# Reshaping a nanobody against a bacterial cupin

The target was a bacterial protein containing a cupin type-2 domain, and the binder was a nanobody (VHH) of 121 residues.

Target sequence: MIKHLGELRKDTIFGFRGGKGEMQMTHFLEVEKDEFNGKGRLFAKNVLKPGTSIGLHEHVGDSETYVILSGEGLVNDNGNQKLVKPGDVIITRNGEKHSIENTGTFDLEILALILFD

Starting nanobody: QVQLVESGGGLVQPGGSLRLSCAASGFKFSVFFMNWVRQPPGKGLEWVSGIKYRSKAATYADSVEGRFTIIRDNDKKMVYLQMTSLKTEDTAVYYCARYLYDDPSSGPDHEGQGTQVTVSS

Computed backbone of the complex, before any changes:
């Protein structure tokens, strides 16, 4: 199966995880169509405008990986504040918390993957 | 076809208990964030409780924490809400709801028809 870019499901989400502003999520796999084979629930590209954020949240029974595609951000990595840039990979495991904010002047683009334990 | 069917509502006195049930079908239940939301008379929907998929971790609105317990049975595709120490403020239509994101603020993509809970002397 091939999905063309124009066919991908897109959502605009405001205040995701209690964060600031709006984010566009483009889904590569859709959990409601059973496209993860029970192994995960998110594989998407998130686009955050300058000053927007995904709020601090905890992962329980799953993990989330961010891959930074473009832009710059500030990650709260389980209590540690760190700047991230394109190519960086952020891994949050069961029992850990994270957030990310676009502190730059360009769009922050992130691949996000949630897998079940 | 996604279906959510609630049951177990009724009339109960303050301080009483009820257990709500939700039967789910038509989707892979075990991978969705399942929730209870309620609509008090003349008010909008408010989130009550949610239970994460495989981990079964539960979260609660401040107004019900310590009194309500959400439970899921992935084999039977059931969600329950055990309510104790009921108050008149808990009077509402209760809906079983499926969420796409494990974020209570994201709202449901599917709801059942609801079950009425009335707490009155």
């Amino acid at each position: 199966m091939i999905k063309h870019l124009g066919e991908l499901r897109k959502d605009t989400i405001f205040g995701f995880r209690g964060g600031k502003g709006e984010m566009q999520m483009t889904h590569f796999l859709e959990v409601e169509k059973d496209e993860f084979n029970g192994k995960g629930r998110l594989f998407a590209k998130n686009v955050l405008k300058p000053g927007t954020s995904i709020g601090l949240h905890e992962h329980v029974g799953d993990s989330e990986t961010y891959v930074i595609l473009s832009g710059e951000g500030l990650v709260n990595d389980n209590g540690n504040q760190k700047l991230v840039k394109p190519g960086d990979v952020i891994i949050t495991r069961n029992g850990e918390k994270h957030s990310i904010e676009n502190t730059g002047t360009f769009d922050l683009e992130i691949l996000a993957l949630i897998l079940f334990d | 076809q996604v279906q959510l069917v609630e049951s177990g509502g009724g009339l109960v006195q303050p301080g009483g208990s009820l257990r709500l049930s939700c039967a789910a079908s038509g989707f892979k239940f075990s991978v969705f964030f399942m929730n209870w939301v309620r609509q008090p008379p003349g008010k909008g929907l408010e989130w009550v409780s949610g239970i994460k998929y495989r981990s079964k971790a539960a979260t609660y609105a401040d107004s019900v924490e310590g009194r309500f317990t959400i439970i899921r049975d992935n084999d039977k595709k059931m969600v329950y809400l055990q309510m104790t120490s009921l108050k008149t403020e808990d009077t509402a239509v209760y809906y079983c709801a499926r969420y796409l994101y494990d974020d209570p603020s994201s709202g449901p993509d599917h709801e059942g028809q609801g079950t009425q809970v009335t707490v009155s002397s």

The site spanned strands and loops of the target, mixing hydrophobic residues (I13, F16, M25, V31, V60, F116) with charged ones (D11, R17, D34, R41, D62). Numbering is sequential along each chain and follows no antibody scheme.

All structures and binding outcomes here are computed predictions, with no affinity measurements behind them. Each trial altered the working design, meaning the best nanobody so far, in or beside its binding loops (CDRs).

## 1. Y53→D

With Y53→D in CDR2, the nanobody was expected to be a weaker binder. The tyrosine had rested against target R41 and F116, whereas the variant could not be placed reliably. A negative charge may be unwelcome near target D62.

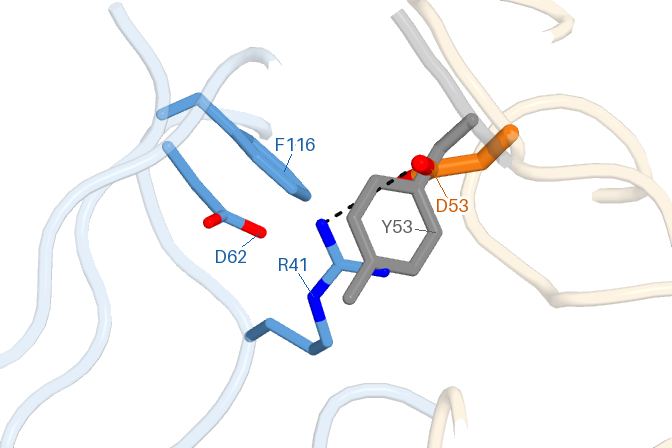
Y53→D beside target R41, D62 and F116, with the old side chain gray, the new one orange and target residues blue. Here and below, any dashes link polar atoms that lie close in one sampled model; the discussion ignores those that don't recur across predictions.

## 2. S55→D

S55→D made binding far less likely, by the model. This CDR2 serine had only grazed target V60 and G61, and no dependable complex emerged with aspartate. The cost of stripping water from a charge beside valine is one possible explanation.

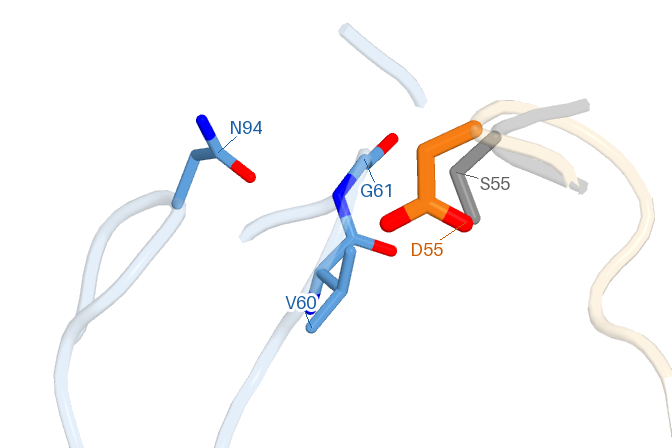
S55→D laid onto the earlier pose, with target V60, G61 and N94.

## 3. Y101→D and D103→W

Pairing Y101→D with D103→W in CDR3 was expected to give a weaker binder. Y101 had hydrogen-bonded to target D11 and H27 while nestling against I13, F16, M25 and H27. Binder D103 had hydrogen-bonded to the backbone of target R17. The variant's placement was uncertain, and neither substitution could be blamed alone.

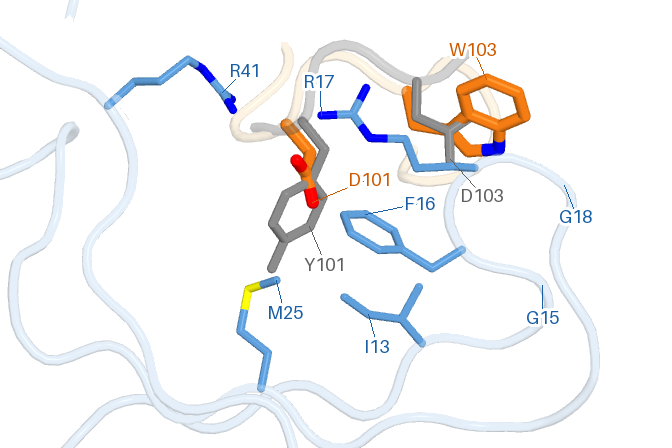
Y101→D and D103→W with target residues including I13, F16, R17 and M25.

## 4. K52→G

By the model, K52→G left the nanobody far less likely to bind. The lysine had merely brushed target E58 and V60, so lost contacts hardly explain why no convincing complex formed. Glycine may have loosened this part of CDR2.

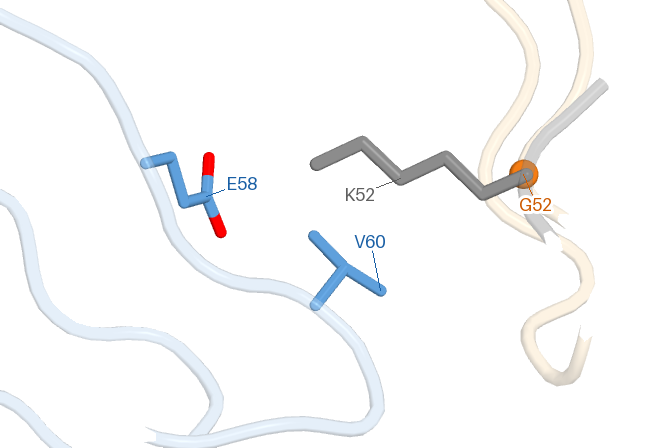
K52→G with target E58 and V60.

## 5. V31→Y

A much weaker binder was expected from V31→Y in CDR1. The binder's valine had sat against the target's own V31 and F116, and the variant found no reliable fit. A large ring probably needed more room than this hydrophobic spot offered.

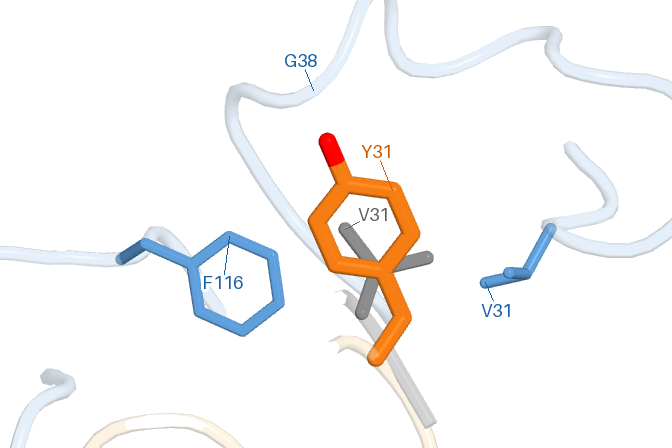
Binder V31→Y with target V31, G38 and F116.

## 6. K28→R

The CDR1 substitution K28→R was expected to yield a stronger binder, and it entered the working design. Arginine preserved lysine's salt bridge to target D34, added a hydrogen bond to N37 and lay against D34 and G38. Its broad guanidinium group can engage neighboring partners simultaneously, which plausibly outweighed the lost contact between binder V31 and target V31.

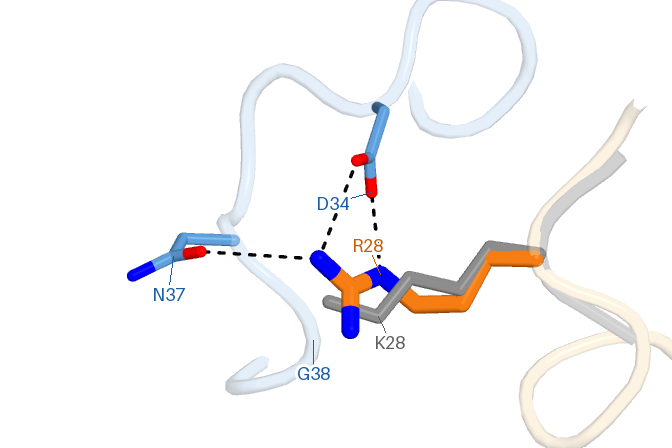
K28→R with target D34, N37 and G38.

## 7. Y53→P

After Y53→P, binding was about as likely as before, by the model, so tyrosine stayed. Proline still touched target F116 but gave up contact with R41 and D62, including a hydrogen bond to D62. Binder K52 meanwhile settled against target V60. The aromatic ring appeared dispensable.

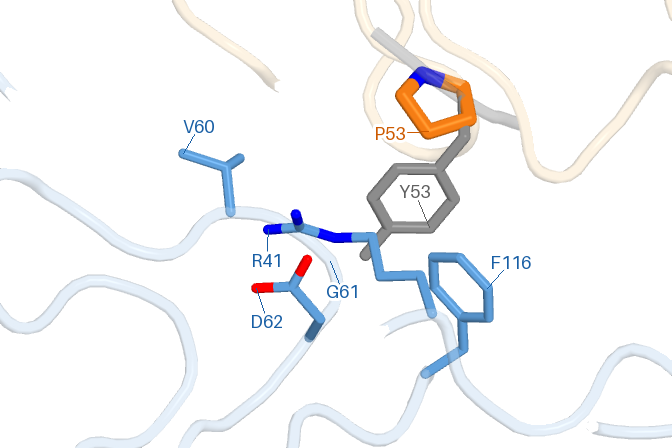
Y53→P with target R41, V60, G61, D62 and F116.

## 8. R28→I

R28→I was expected to produce a far weaker binder, and the variant had no trustworthy placement. Isoleucine can supply neither the salt bridge to target D34 nor the hydrogen bond to N37, suggesting that this target loop needs a charged, polar partner.

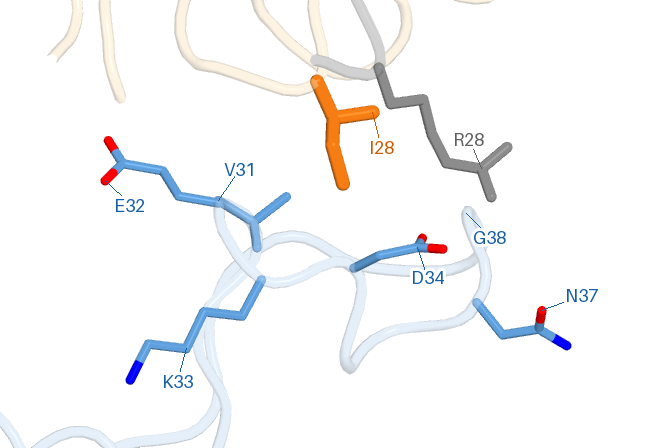
R28→I with target residues including D34, N37 and G38.

## 9. Y101→N

The model made binding much less likely with Y101→N and gave no clear bound arrangement. Asparagine can form hydrogen bonds, but it probably lacked the reach for target D11 and H27 and the surface to cover I13, F16 and M25.

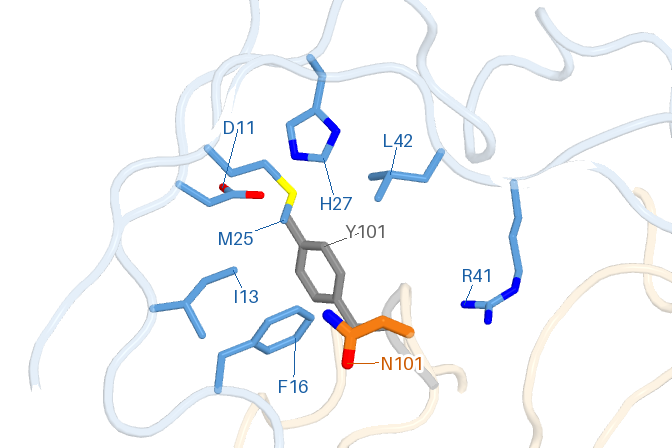
Y101→N laid onto the earlier pose, with target residues including D11, I13, F16, M25 and H27.

## 10. S106→T

With S106→T in CDR3, the nanobody was expected to be a stronger binder, and T106 joined R28 in the working design. Serine had made no lasting contact, whereas threonine leaned on target F16. Its extra methyl group likely gave that ring a small hydrophobic partner.

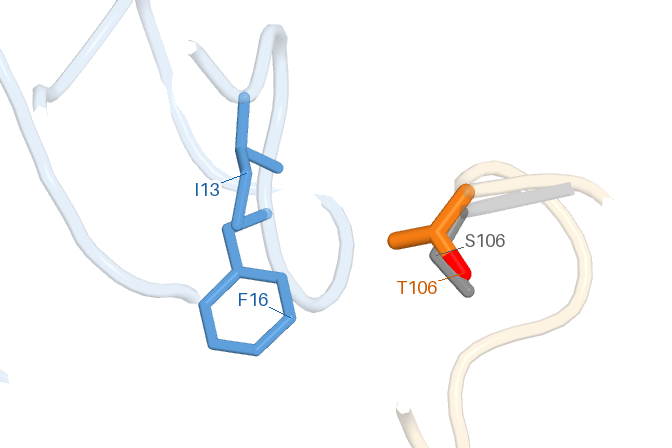
S106→T with target I13 and F16.

## 11. F32→V and T106→A

Together, F32→V and T106→A made the design far less likely to bind, by the model. Binder F32 had covered target V31 and E32, and binder T106 had met target F16. Shrinking both left no credible complex, perhaps through lost packing, although their separate effects remained unknown.

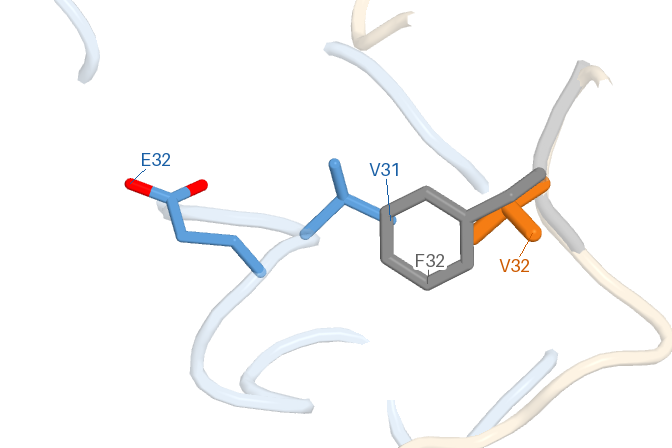
F32→V laid onto the earlier pose, with target V31 and E32.

## 12. S55→V and T106→I

The variant carrying S55→V and T106→I was expected to bind about equally well and was not kept. Valine pressed against target V60 and G61, where serine had hardly reached, and isoleucine touched target I13 as well as F16. The added packing brought no net predicted gain, though opposing effects could have cancelled.

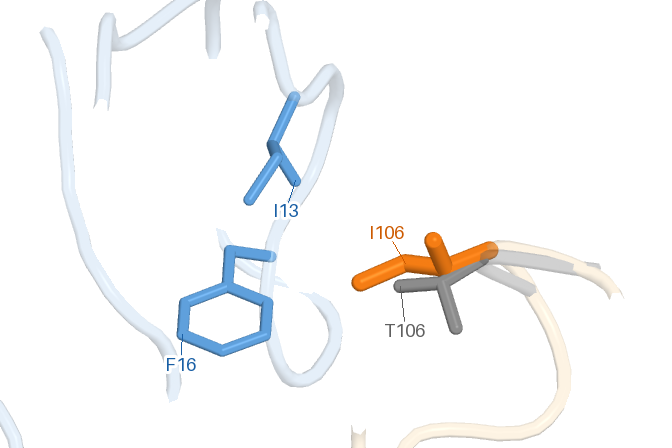
T106→I with target I13 and F16.

## 13. D102→N

A far weaker binder was expected after D102→N in CDR3. Despite lying near the like-charged target D62, aspartate had formed salt bridges with target R17 and R41, plus a backbone hydrogen bond to R17. The variant could not be positioned with confidence. Because asparagine is similar in shape but neutral, the charge probably mattered.

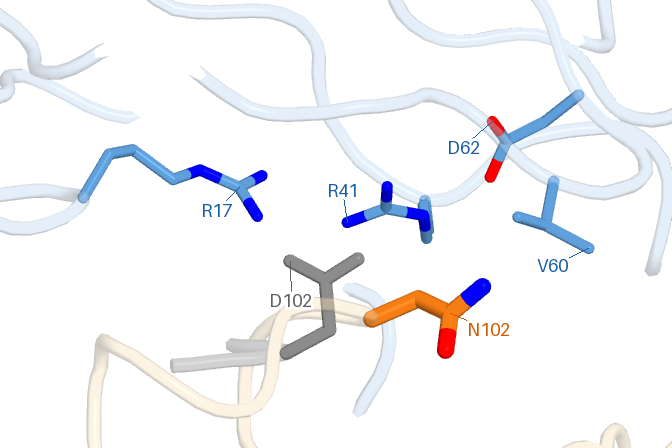
D102→N with target R17, R41, V60 and D62.

## 14. V31→W and R54→V

Combining V31→W with R54→V made binding much less likely, by the model. Both original residues had rested on target F116, and no reliable arrangement survived their replacement. Crowding by tryptophan would echo trial 5, but losing the arginine could also have contributed.

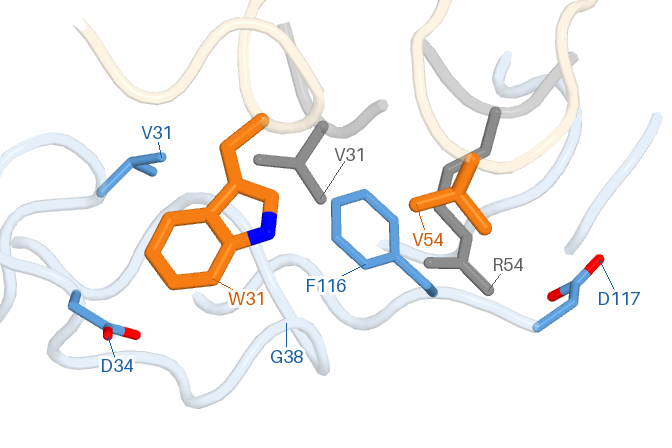
Binder V31→W and R54→V with target V31, D34, G38, F116 and D117.

## 15. Y101→V

Y101→V was expected to make a weaker binder. Of tyrosine's target partners, valine retained only F16, losing the hydrogen bonds to D11 and H27. Binder R28 also parted from target N37, and binder T106 from target F16. New packing, such as binder L100 against target R9, apparently did not compensate.

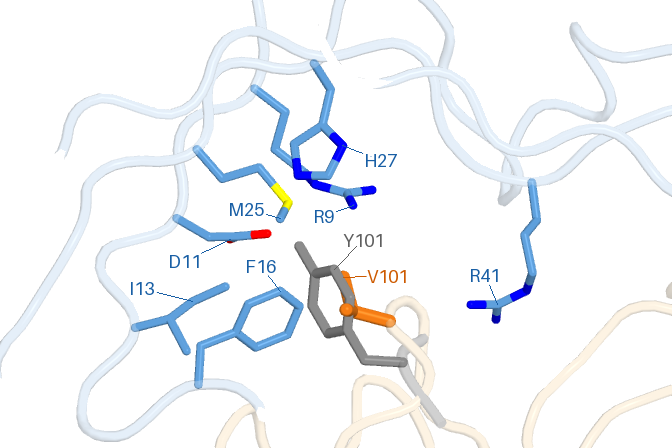
Y101→V with target residues including R9, D11, F16 and H27.

## 16. K52→S

By the model, K52→S left the chance of binding essentially unchanged, and lysine was retained. Its faint contacts with target E58 and V60 disappeared. Elsewhere, binder F33 gained contact with target R41 while binder D102 lost its salt bridge there, among other shifts. This suggests that glycine's problem in trial 4 was flexibility more than lost charge.

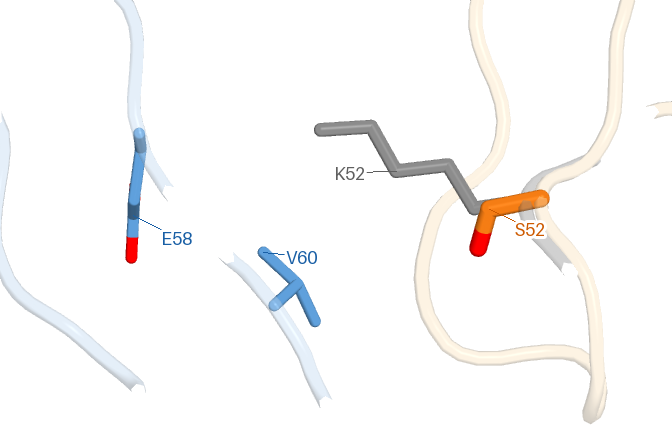
K52→S with target E58 and V60.

## 17. R98→I

R98→I, at the base of CDR3, was expected to give a much weaker binder. Arginine had only skimmed target E32, and isoleucine made no persistent contact. However, binder D103 and T106 both lost target F16, while binder Y101 and H110 gained hydrogen bonds to target R17 and E32, respectively. R98 may therefore help shape the loop.

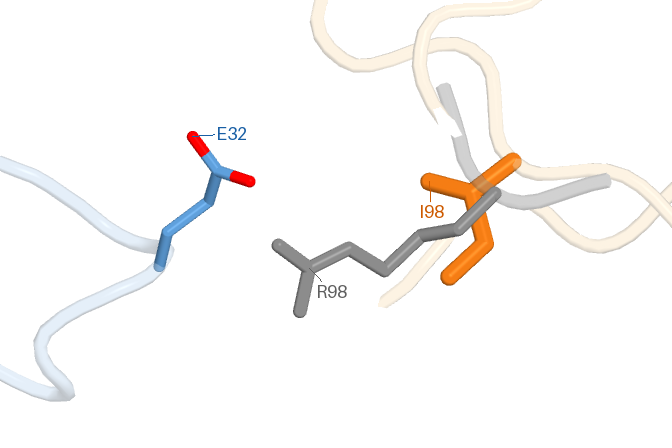
R98→I with target E32.

## 18. Y53→G and S55→G

With Y53→G and S55→G, the nanobody was more likely to bind, by the model, and both entered the working design. G53 gave up tyrosine's packing on target R41 and F116 and its hydrogen bond to R41, while G55 only grazed target V60 and G61. Between them, binder R54 gained contact with target G61. The glycines may have let CDR2 settle differently, but neither was tested alone.

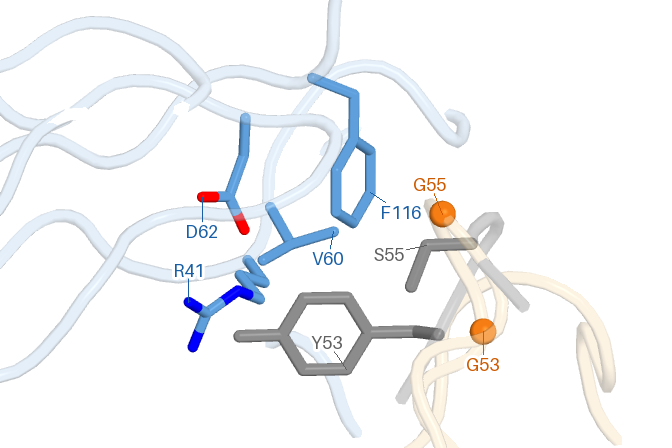
Y53→G and S55→G with target R41, V60, D62 and F116.

## 19. R54→Q

The R54→Q variant was expected to be a far weaker binder. Glutamine lay against target G61 and F116 just as arginine had, so the contacts do not explain the result. Lost attraction to nearby acidic residues, such as target D117, is one possibility.

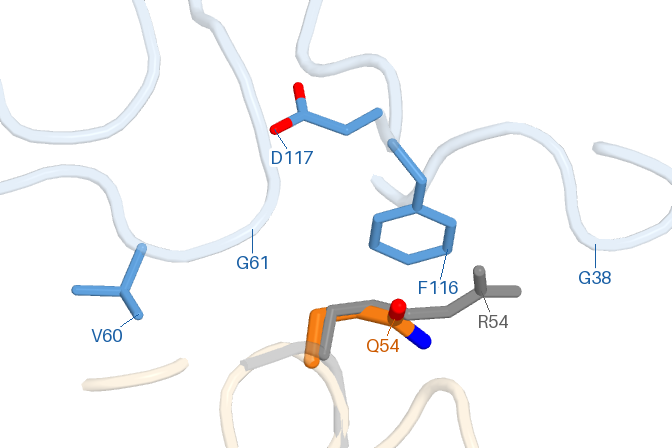
R54→Q with target G38, V60, G61, F116 and D117.

## The resulting design

The best design came from trial 18 and carried K28→R, Y53→G, S55→G and S106→T. It was expected to be a far stronger binder than the starting nanobody, although its interface was predicted with only moderate confidence.

Final nanobody: QVQLVESGGGLVQPGGSLRLSCAASGFRFSVFFMNWVRQPPGKGLEWVSGIKGRGKAATYADSVEGRFTIIRDNDKKMVYLQMTSLKTEDTAVYYCARYLYDDPSTGPDHEGQGTQVTVSS

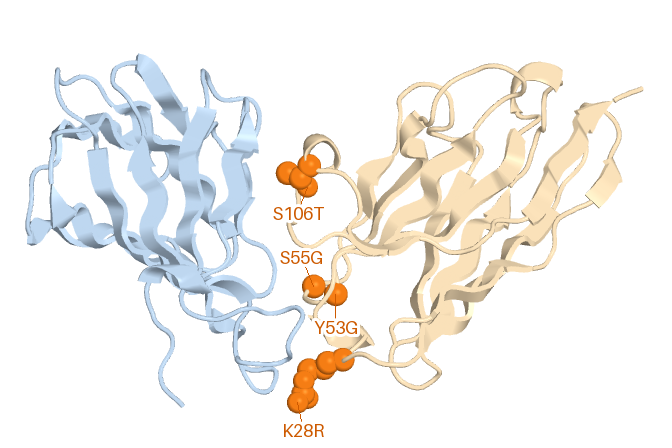
The final complex, with the target pale blue, the binder pale orange and side chains that differ from the start as orange spheres.

## What this target wants from a binder

In CDR3, the predictions favored tyrosine at 101, which combined packing around target I13, F16 and M25 with hydrogen bonds to D11 and H27. They also favored a negative charge at 102, facing target R17 and R41, and threonine over serine at 106, beside target F16.

In CDR1, the preferred residues were arginine at 28 for target D34 and N37, a compact valine at 31 against target F116 and, less certainly, phenylalanine at 32. CDR2 fared best with arginine at 54 flanked by glycines.

The predictions argued against aspartate at binder positions 53 or 55, bulky aromatics at 31 and smaller side chains at 101. They also disfavored glycine at 52 and isoleucine at 98, so even residues with little direct contact deserve care.